Nanobody mutations against a RelE/ParE family toxin

The target was a RelE/ParE family toxin of a type II toxin-antitoxin system from Gammaproteobacteria.

Target sequence: MASSYTLKVAPAAVWSLQDAESYKSHYIGIAQAATWSESLFLSSIQAISQDPARYRHNAILSDKGIALRERLSIEDDFRCLYDVDEEHRIIEILLFVSMKQDLEKMLYRYHVLS

Starting nanobody, numbered sequentially along the chain: EVQLVESGGGLVQPGGSLRLSCAASGFSISGYTMGWFRQAPGQEREFVALISSVGLYTDYSDSAKGRFTISRDNAKNTVYLQMNSLKPEDTGVYFCAAQPFFTLGKRPSGYLYWGQGTQVTVSS

Folding the sequences together gives this model.
């Protein structure tokens, strides 16, 4: 994929995906959970990399002065939070969060916010 | 102890084929993106191919695309590189390497574990 952006994946994004995979494995088994988490990761970075400005800033976070974009996966019931540094052409994937979870609490749990 | 051990290298004529294997011990490759790199004398290590942790994504260098196929068998903790239509330019030491599953980088600096390498020589 020839993209003008460099992709970076924050440790919190890795940890949240690992936690989600572990949780999912109790319901669909280890092998299927691994496939699910990789598919969620790959579809997210592919969509964001094609047009990082396409997905809007999260409104609840924006109301609190936090400018993070989110891509929603309706099929997986997950959001991928990311930020774009246009000056350096960097996309940073910050966190994967179930749409059923309190977003602000998850940002603090995984140390995306201090 | 973490180890990656490459095998399957050797001397082959142009147009020939080789299948490289990389056996991992001390960790499970199922949580890692695996890659193959090669290094000719006097040159930096060069990206050849990568495969994501369960294999849903693969990527290749321009020189490898269409000729090489990376695959993995997580149950055997092993990664493979099938090399077809080999050229003298493919000569070098081939290294297996691992990086975390959340990364799909092509730069050696992003890889945590490295094998010792296996020599591939393509010569008439």
């Amino acid at each position: 994929m020839a993209s003008s952006y460099t992709l970076k994946v924050a440790p919190a994004a890795v940890w949240s995906l690992q936690d989600a995979e572990s949780y999912k494995s109790h319901y669909i088994g280890i092998a299927q959970a691994a496939t699910w988490s990789e598919s969620l990761f790959l579809s997210s970075i592919q969509a964001i990399s094609q047009d990082p400005a396409r997905y809007r800033h999260n409104a609840i976070l924006s109301d609190k002065g936090i400018a993070l974009r989110e891509r929603l996966s309706i099929e997986d019931d997950f959001r991928c939070l990311y930020d774009v540094d246009e000056e350096h052409r960097i996309i940073e994937i910050l966190l994967f969060v179930s749409m059923k979870q309190d977003l602000e609490k998850m940002l603090y749990r995984y140390h995306v916010l201090s | 102890e973490v180890q990656l051990v490459e095998s399957g290298g050797g001397l082959v004529q142009p147009g020939g084929s080789l299948r490289l294997s990389c056996a991992a011990s001390g960790f499970s490759i199922s949580g890692y993106t695996m890659g193959w790199f090669r290094q000719a004398p006097g040159q930096e290590r060069e990206f050849v191919a990568l495969i994501s942790s369960v294999g849903l994504y693969t990527d290749y260098s321009d020189s490898a695309k269409g000729r090489f196929t990376i695959s993995r068998d997580n149950a055997k903790n092993t990664v493979y590189l099938q090399m077809n239509s080999l050229k003298p330019e493919d000569t070098g030491v081939y290294f297996c390497a691992a990086q975390p599953f959340f990364t799909l980088g092509k730069r050696p600096s992003g890889y945590l574990y490295w094998g010792q390498g296996t020599q591939v020589t393509v010569s008439s």

All structures and binding outcomes here were predicted by computer, and none came from an experiment.

The first round tried Phe102Val in the nanobody's CDR3 loop, and the variant underperformed the starting design in silico. Phe102 had rested against the target's Val14 and Phe41, whereas the valine variant could not be placed reliably on the toxin. Valine is also hydrophobic but much shorter, so it probably could not reach both partners.

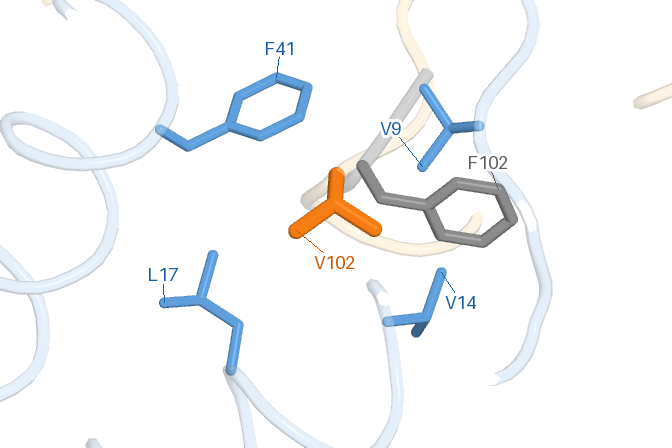
Phe102Val, with the old side chain in gray, the new one in orange and target residues Val9, Val14, Leu17 and Phe41 in blue. In every panel, a dashed line is a polar contact in that particular model; the text goes by what most predictions agree on, which may be fewer bonds.

Gly55Glu, in CDR2, underperformed the start by a wide margin. The backbone of Gly55 had formed a hydrogen bond with the target's Glu38, and no dependable complex emerged after the mutation. A second carboxylate may have repelled Glu38, and adding any side chain may have strained the loop.

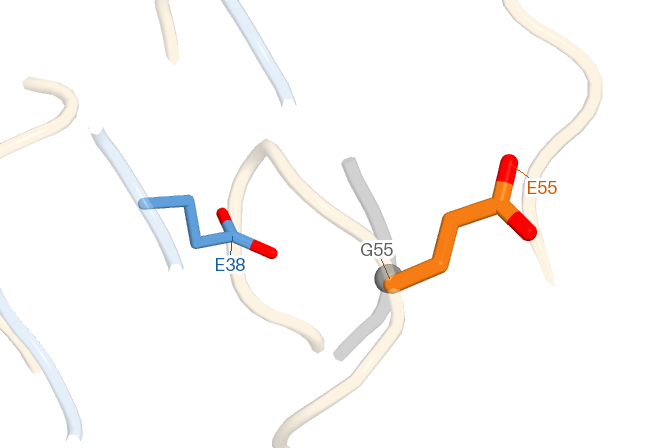
Gly55Glu laid onto the earlier design's pose, beside target Glu38.

One residue along, Leu56Phe also underperformed badly in silico. Leu56 had hydrogen-bonded to the target's Glu38 through its backbone while lying against Glu38, Ser39 and Leu42 on a toxin helix. With phenylalanine, the binding geometry became uncertain, perhaps because the rigid ring was too bulky for that spot.

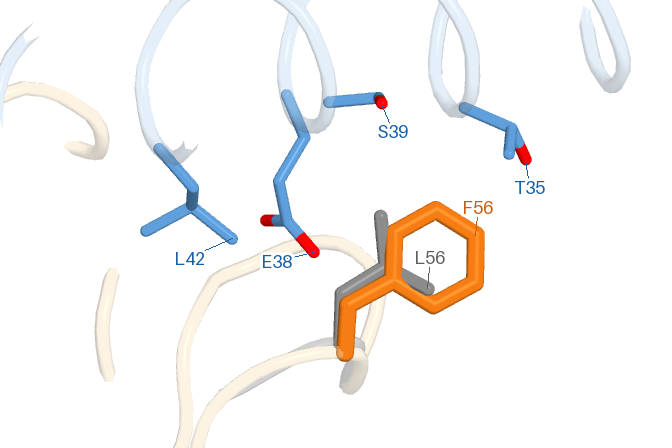
Leu56Phe overlaid on the earlier pose, with target Thr35, Glu38, Ser39 and Leu42.

Back in CDR3, Phe102Ile underperformed the starting design. No trustworthy arrangement replaced the ring's contacts with target Val14 and Phe41. Isoleucine and valine had now both fallen short, which suggested that this patch needed the size or flat aromatic face of phenylalanine as well as its hydrophobicity.

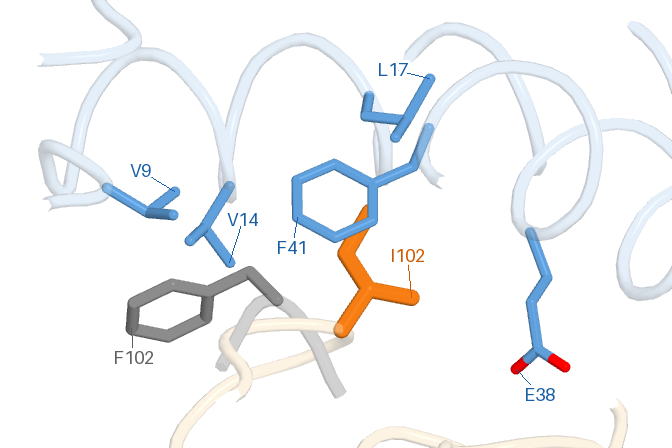
Phe102Ile among target residues Val9, Val14, Leu17, Glu38 and Phe41.

The fifth round introduced Leu56Thr, which heavily underperformed the start. Leucine's packing along the target helix gave way to a complex too uncertain to interpret. Threonine is shorter and partly polar, so it would probably cover the target's Leu42 less well.

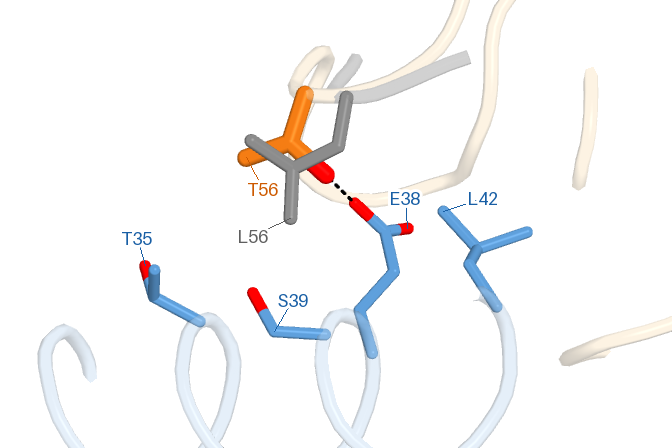
Leu56Thr next to target Thr35, Glu38, Ser39 and Leu42.

With Leu56Ser, the nanobody again underperformed by a large margin in silico. Its position on the toxin was unresolved, so there were no new contacts to compare. Serine's small polar side chain presumably offered little to replace the nonpolar surface that leucine had laid against the helix.

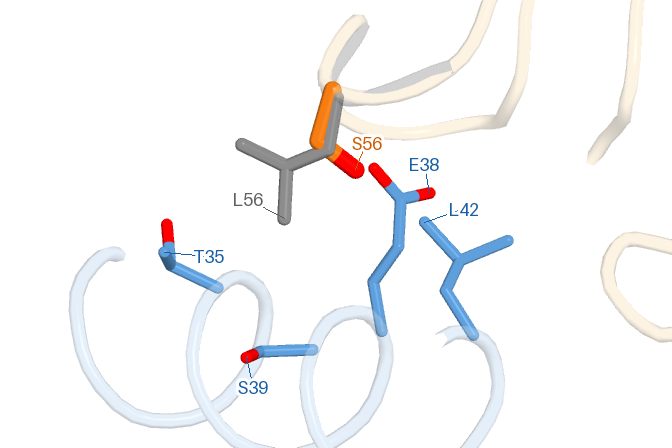
Leu56Ser superimposed on the earlier pose, near target Thr35, Glu38, Ser39 and Leu42.

Leu56Glu came next and underperformed the start severely, with no reliable binding mode. It put a negative charge where leucine had touched both the acidic Glu38 and the hydrophobic Leu42 of the target, and it probably suited neither. The starting design remained the running best.

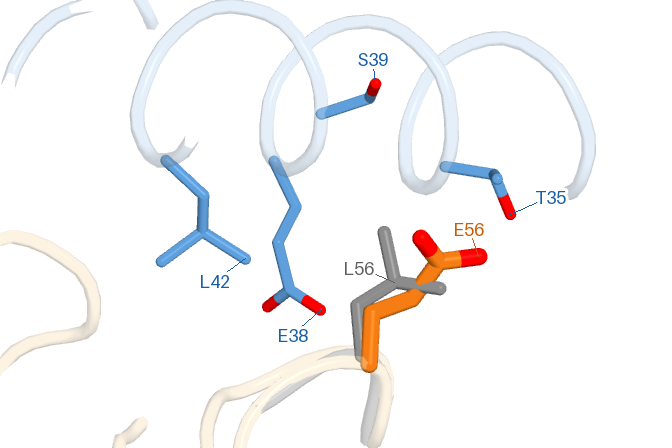
Leu56Glu laid onto the earlier pose, with target Thr35, Glu38, Ser39 and Leu42.

In round eight, the CDR2 mutation Ser52Thr outperformed the start in silico and became the running best. Serine had formed a hydrogen bond with the target's Glu38, and threonine kept it. That shared contact did not explain the gain, although the extra methyl group may have steadied the hydroxyl or filled a little space nearby.

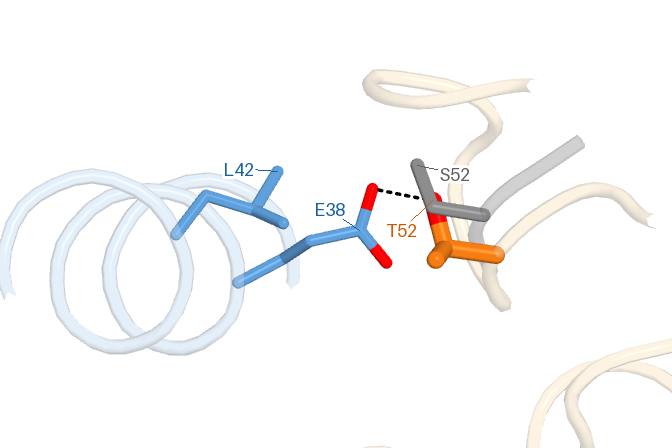
Ser52Thr beside target Glu38 and Leu42.

Made on that new background, Thr52Asp underperformed the running best by a long way. Threonine had bonded to target Glu38, while the aspartate variant had no credible placement. Aspartate is normally charged and cannot donate a hydrogen bond from its side chain, so it likely turned an attraction into a repulsion. Thr52 stayed.

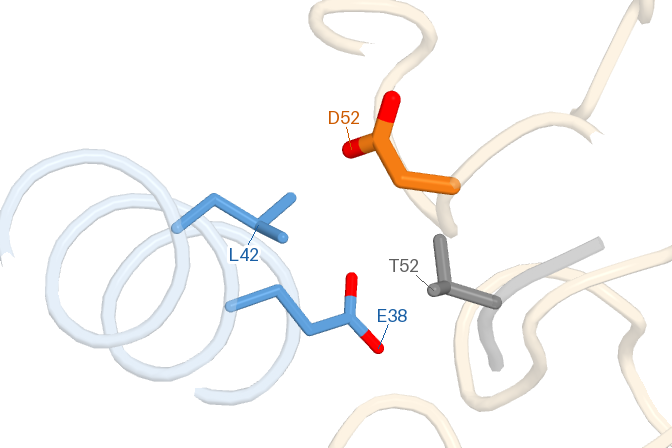
Thr52Asp with target Glu38 and Leu42.

Leu56Lys greatly underperformed the running best in silico. Leucine's contacts with target Glu38, Ser39 and Leu42 had no clear counterpart, because the modelled complex was unreliable. A positive charge might look attractive near Glu38, but both charges had now fared poorly here, which pointed to nonpolar fit as the more important property.

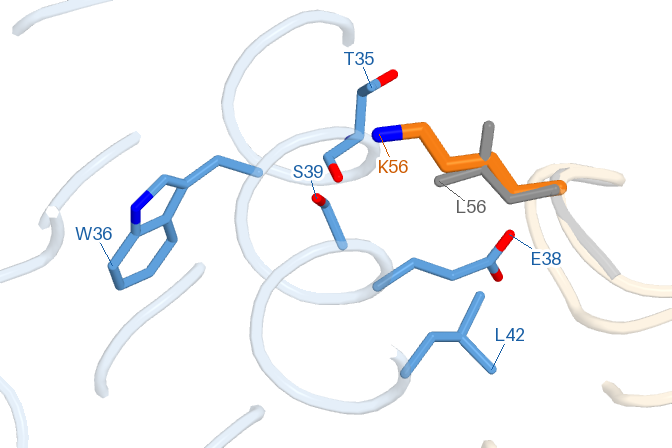
Leu56Lys overlaid on the earlier pose, among target Thr35, Trp36, Glu38, Ser39 and Leu42.

Round eleven tested Val54Tyr, also in CDR2, and it underperformed sharply. Valine had nestled against the target's Ala34 and Glu38 and bonded to Glu38 through its backbone. The tyrosine variant gave no convincing complex, possibly because its large ring kept the loop from approaching the helix closely.

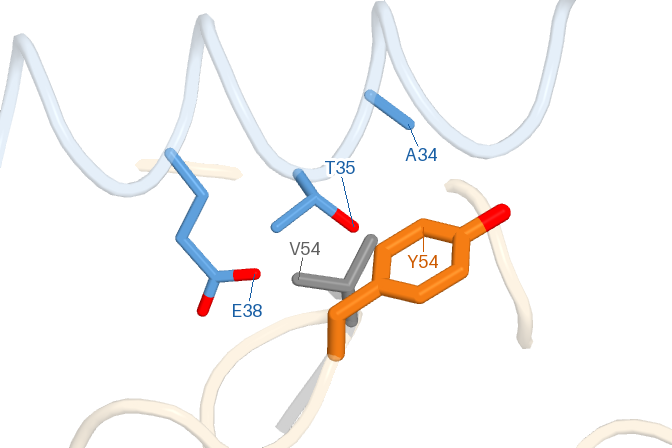
Val54Tyr near target Ala34, Thr35 and Glu38.

The opposite exchange a few residues away, Tyr57Val, also underperformed the running best by a wide margin. Tyr57 had leaned on the target's Leu42, and with valine the nanobody's orientation was left in doubt. The shorter side chain may simply have been unable to reach that leucine.

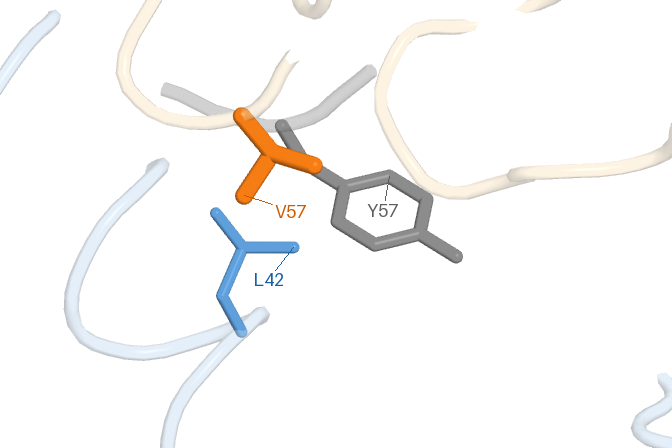
Tyr57Val beside target Leu42.

Ser53Gly outperformed the running best in silico and was carried forward alongside Thr52. Both serine and glycine at this CDR2 position hydrogen-bonded to target Glu38 through the backbone. Serine's side chain had also bonded to Glu38 in the starting design, but no longer did in the Thr52 model, so removing it cost no apparent contact. Glycine may have let the loop curve more comfortably around the glutamate, though the contacts alone did not show why it helped.

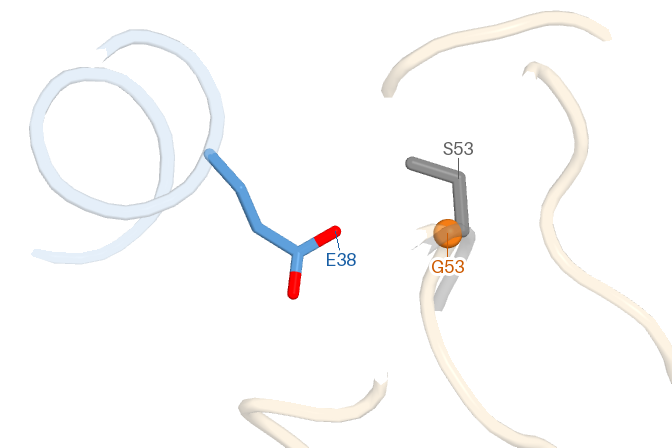
Ser53Gly next to target Glu38.

Against this updated running best, Gly55Asn underperformed drastically. Glycine's backbone had bonded to target Glu38, but the asparagine variant could not be positioned with any certainty. Since asparagine is neutral, charge alone could not account for both results at position 55. A need for glycine's small size or unusual backbone angles would fit both.

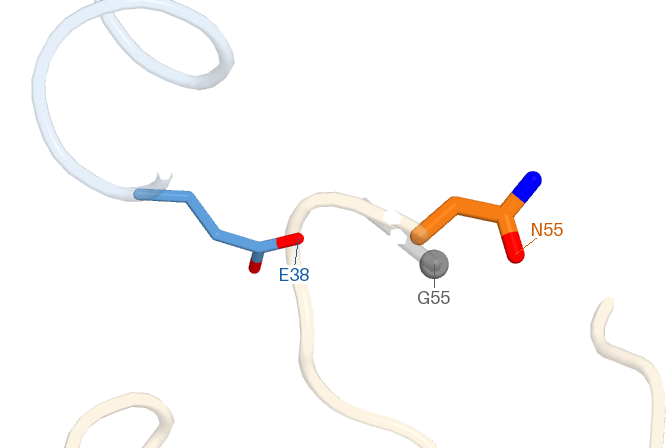
Gly55Asn superimposed on the earlier pose, with target Glu38.

Leu56Ile underperformed the running best in silico, although without the steep drop seen for the other replacements of Leu56. Isoleucine kept the backbone hydrogen bond to target Glu38 and the packing against Glu38, Ser39 and Leu42, so the contacts left the loss unexplained. Its branch sits closer to the backbone than leucine's, which may have made the fit less comfortable.

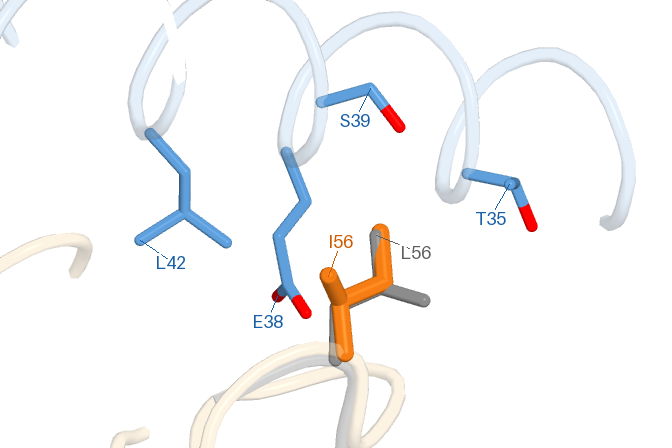
Leu56Ile among target Thr35, Glu38, Ser39 and Leu42.

In CDR3, Phe101Pro outperformed the running best in silico and was kept. Phenylalanine had lain against the target's Gln18, whereas proline only grazed Val14 and Gln18. Direct contact was therefore an unlikely source of the gain. Proline restricts the backbone, and it may have held the loop in a shape that presented the neighboring Phe102 more favorably.

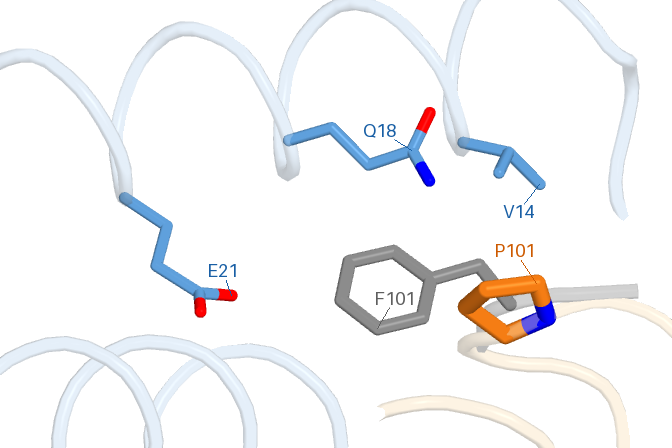
Phe101Pro with target Val14, Gln18 and Glu21.

The best design overall combined Ser52Thr, Ser53Gly and Phe101Pro. It far outperformed the starting nanobody in silico, and its interface was predicted with confidence.

Final sequence: EVQLVESGGGLVQPGGSLRLSCAASGFSISGYTMGWFRQAPGQEREFVALITGVGLYTDYSDSAKGRFTISRDNAKNTVYLQMNSLKPEDTGVYFCAAQPPFTLGKRPSGYLYWGQGTQVTVSS

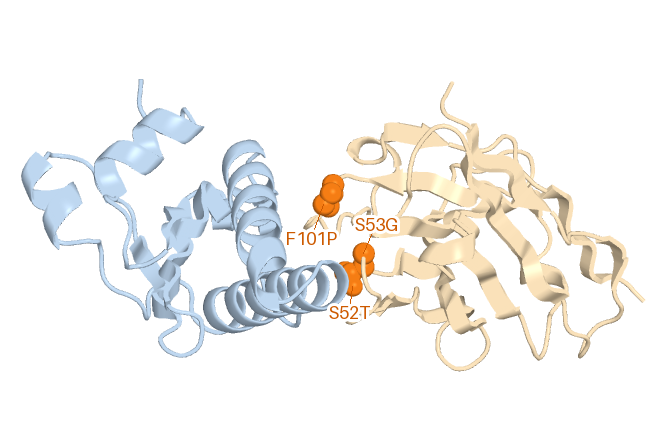
The whole final complex, with the target in pale blue, the nanobody in pale orange and the side chains that differ from the start as orange spheres.

The predictions favored a binder whose CDR2 surrounded the target's Glu38 with hydrogen bonds, from the side chain of Thr52 and the backbone of Gly53, Val54, Gly55 and Leu56. Among the residues tried, that meant threonine at 52, glycine at 53 and 55, and a compact hydrophobic valine at 54. Beside this cluster, the nanobody's Leu56 and Tyr57 covered the target's Leu42. Position 56 preferred leucine to every alternative tested, even its isomer, and position 57 preferred the large aromatic side chain to valine.

In CDR3, the predictions favored proline at 101, despite its minimal contact, and an aromatic ring at 102. In the final model, Phe102 sat against the target's Val14, Leu17, Ser37 and Phe41. The nanobody's Leu104, which was never varied, also touched Phe41.

For predicted binding, the changes to avoid were acidic residues near the target's Glu38, a bulky ring at binder position 54 or 56, a side chain at 55, polar or charged residues at 56, and smaller branched side chains in place of the rings at 57 and 102.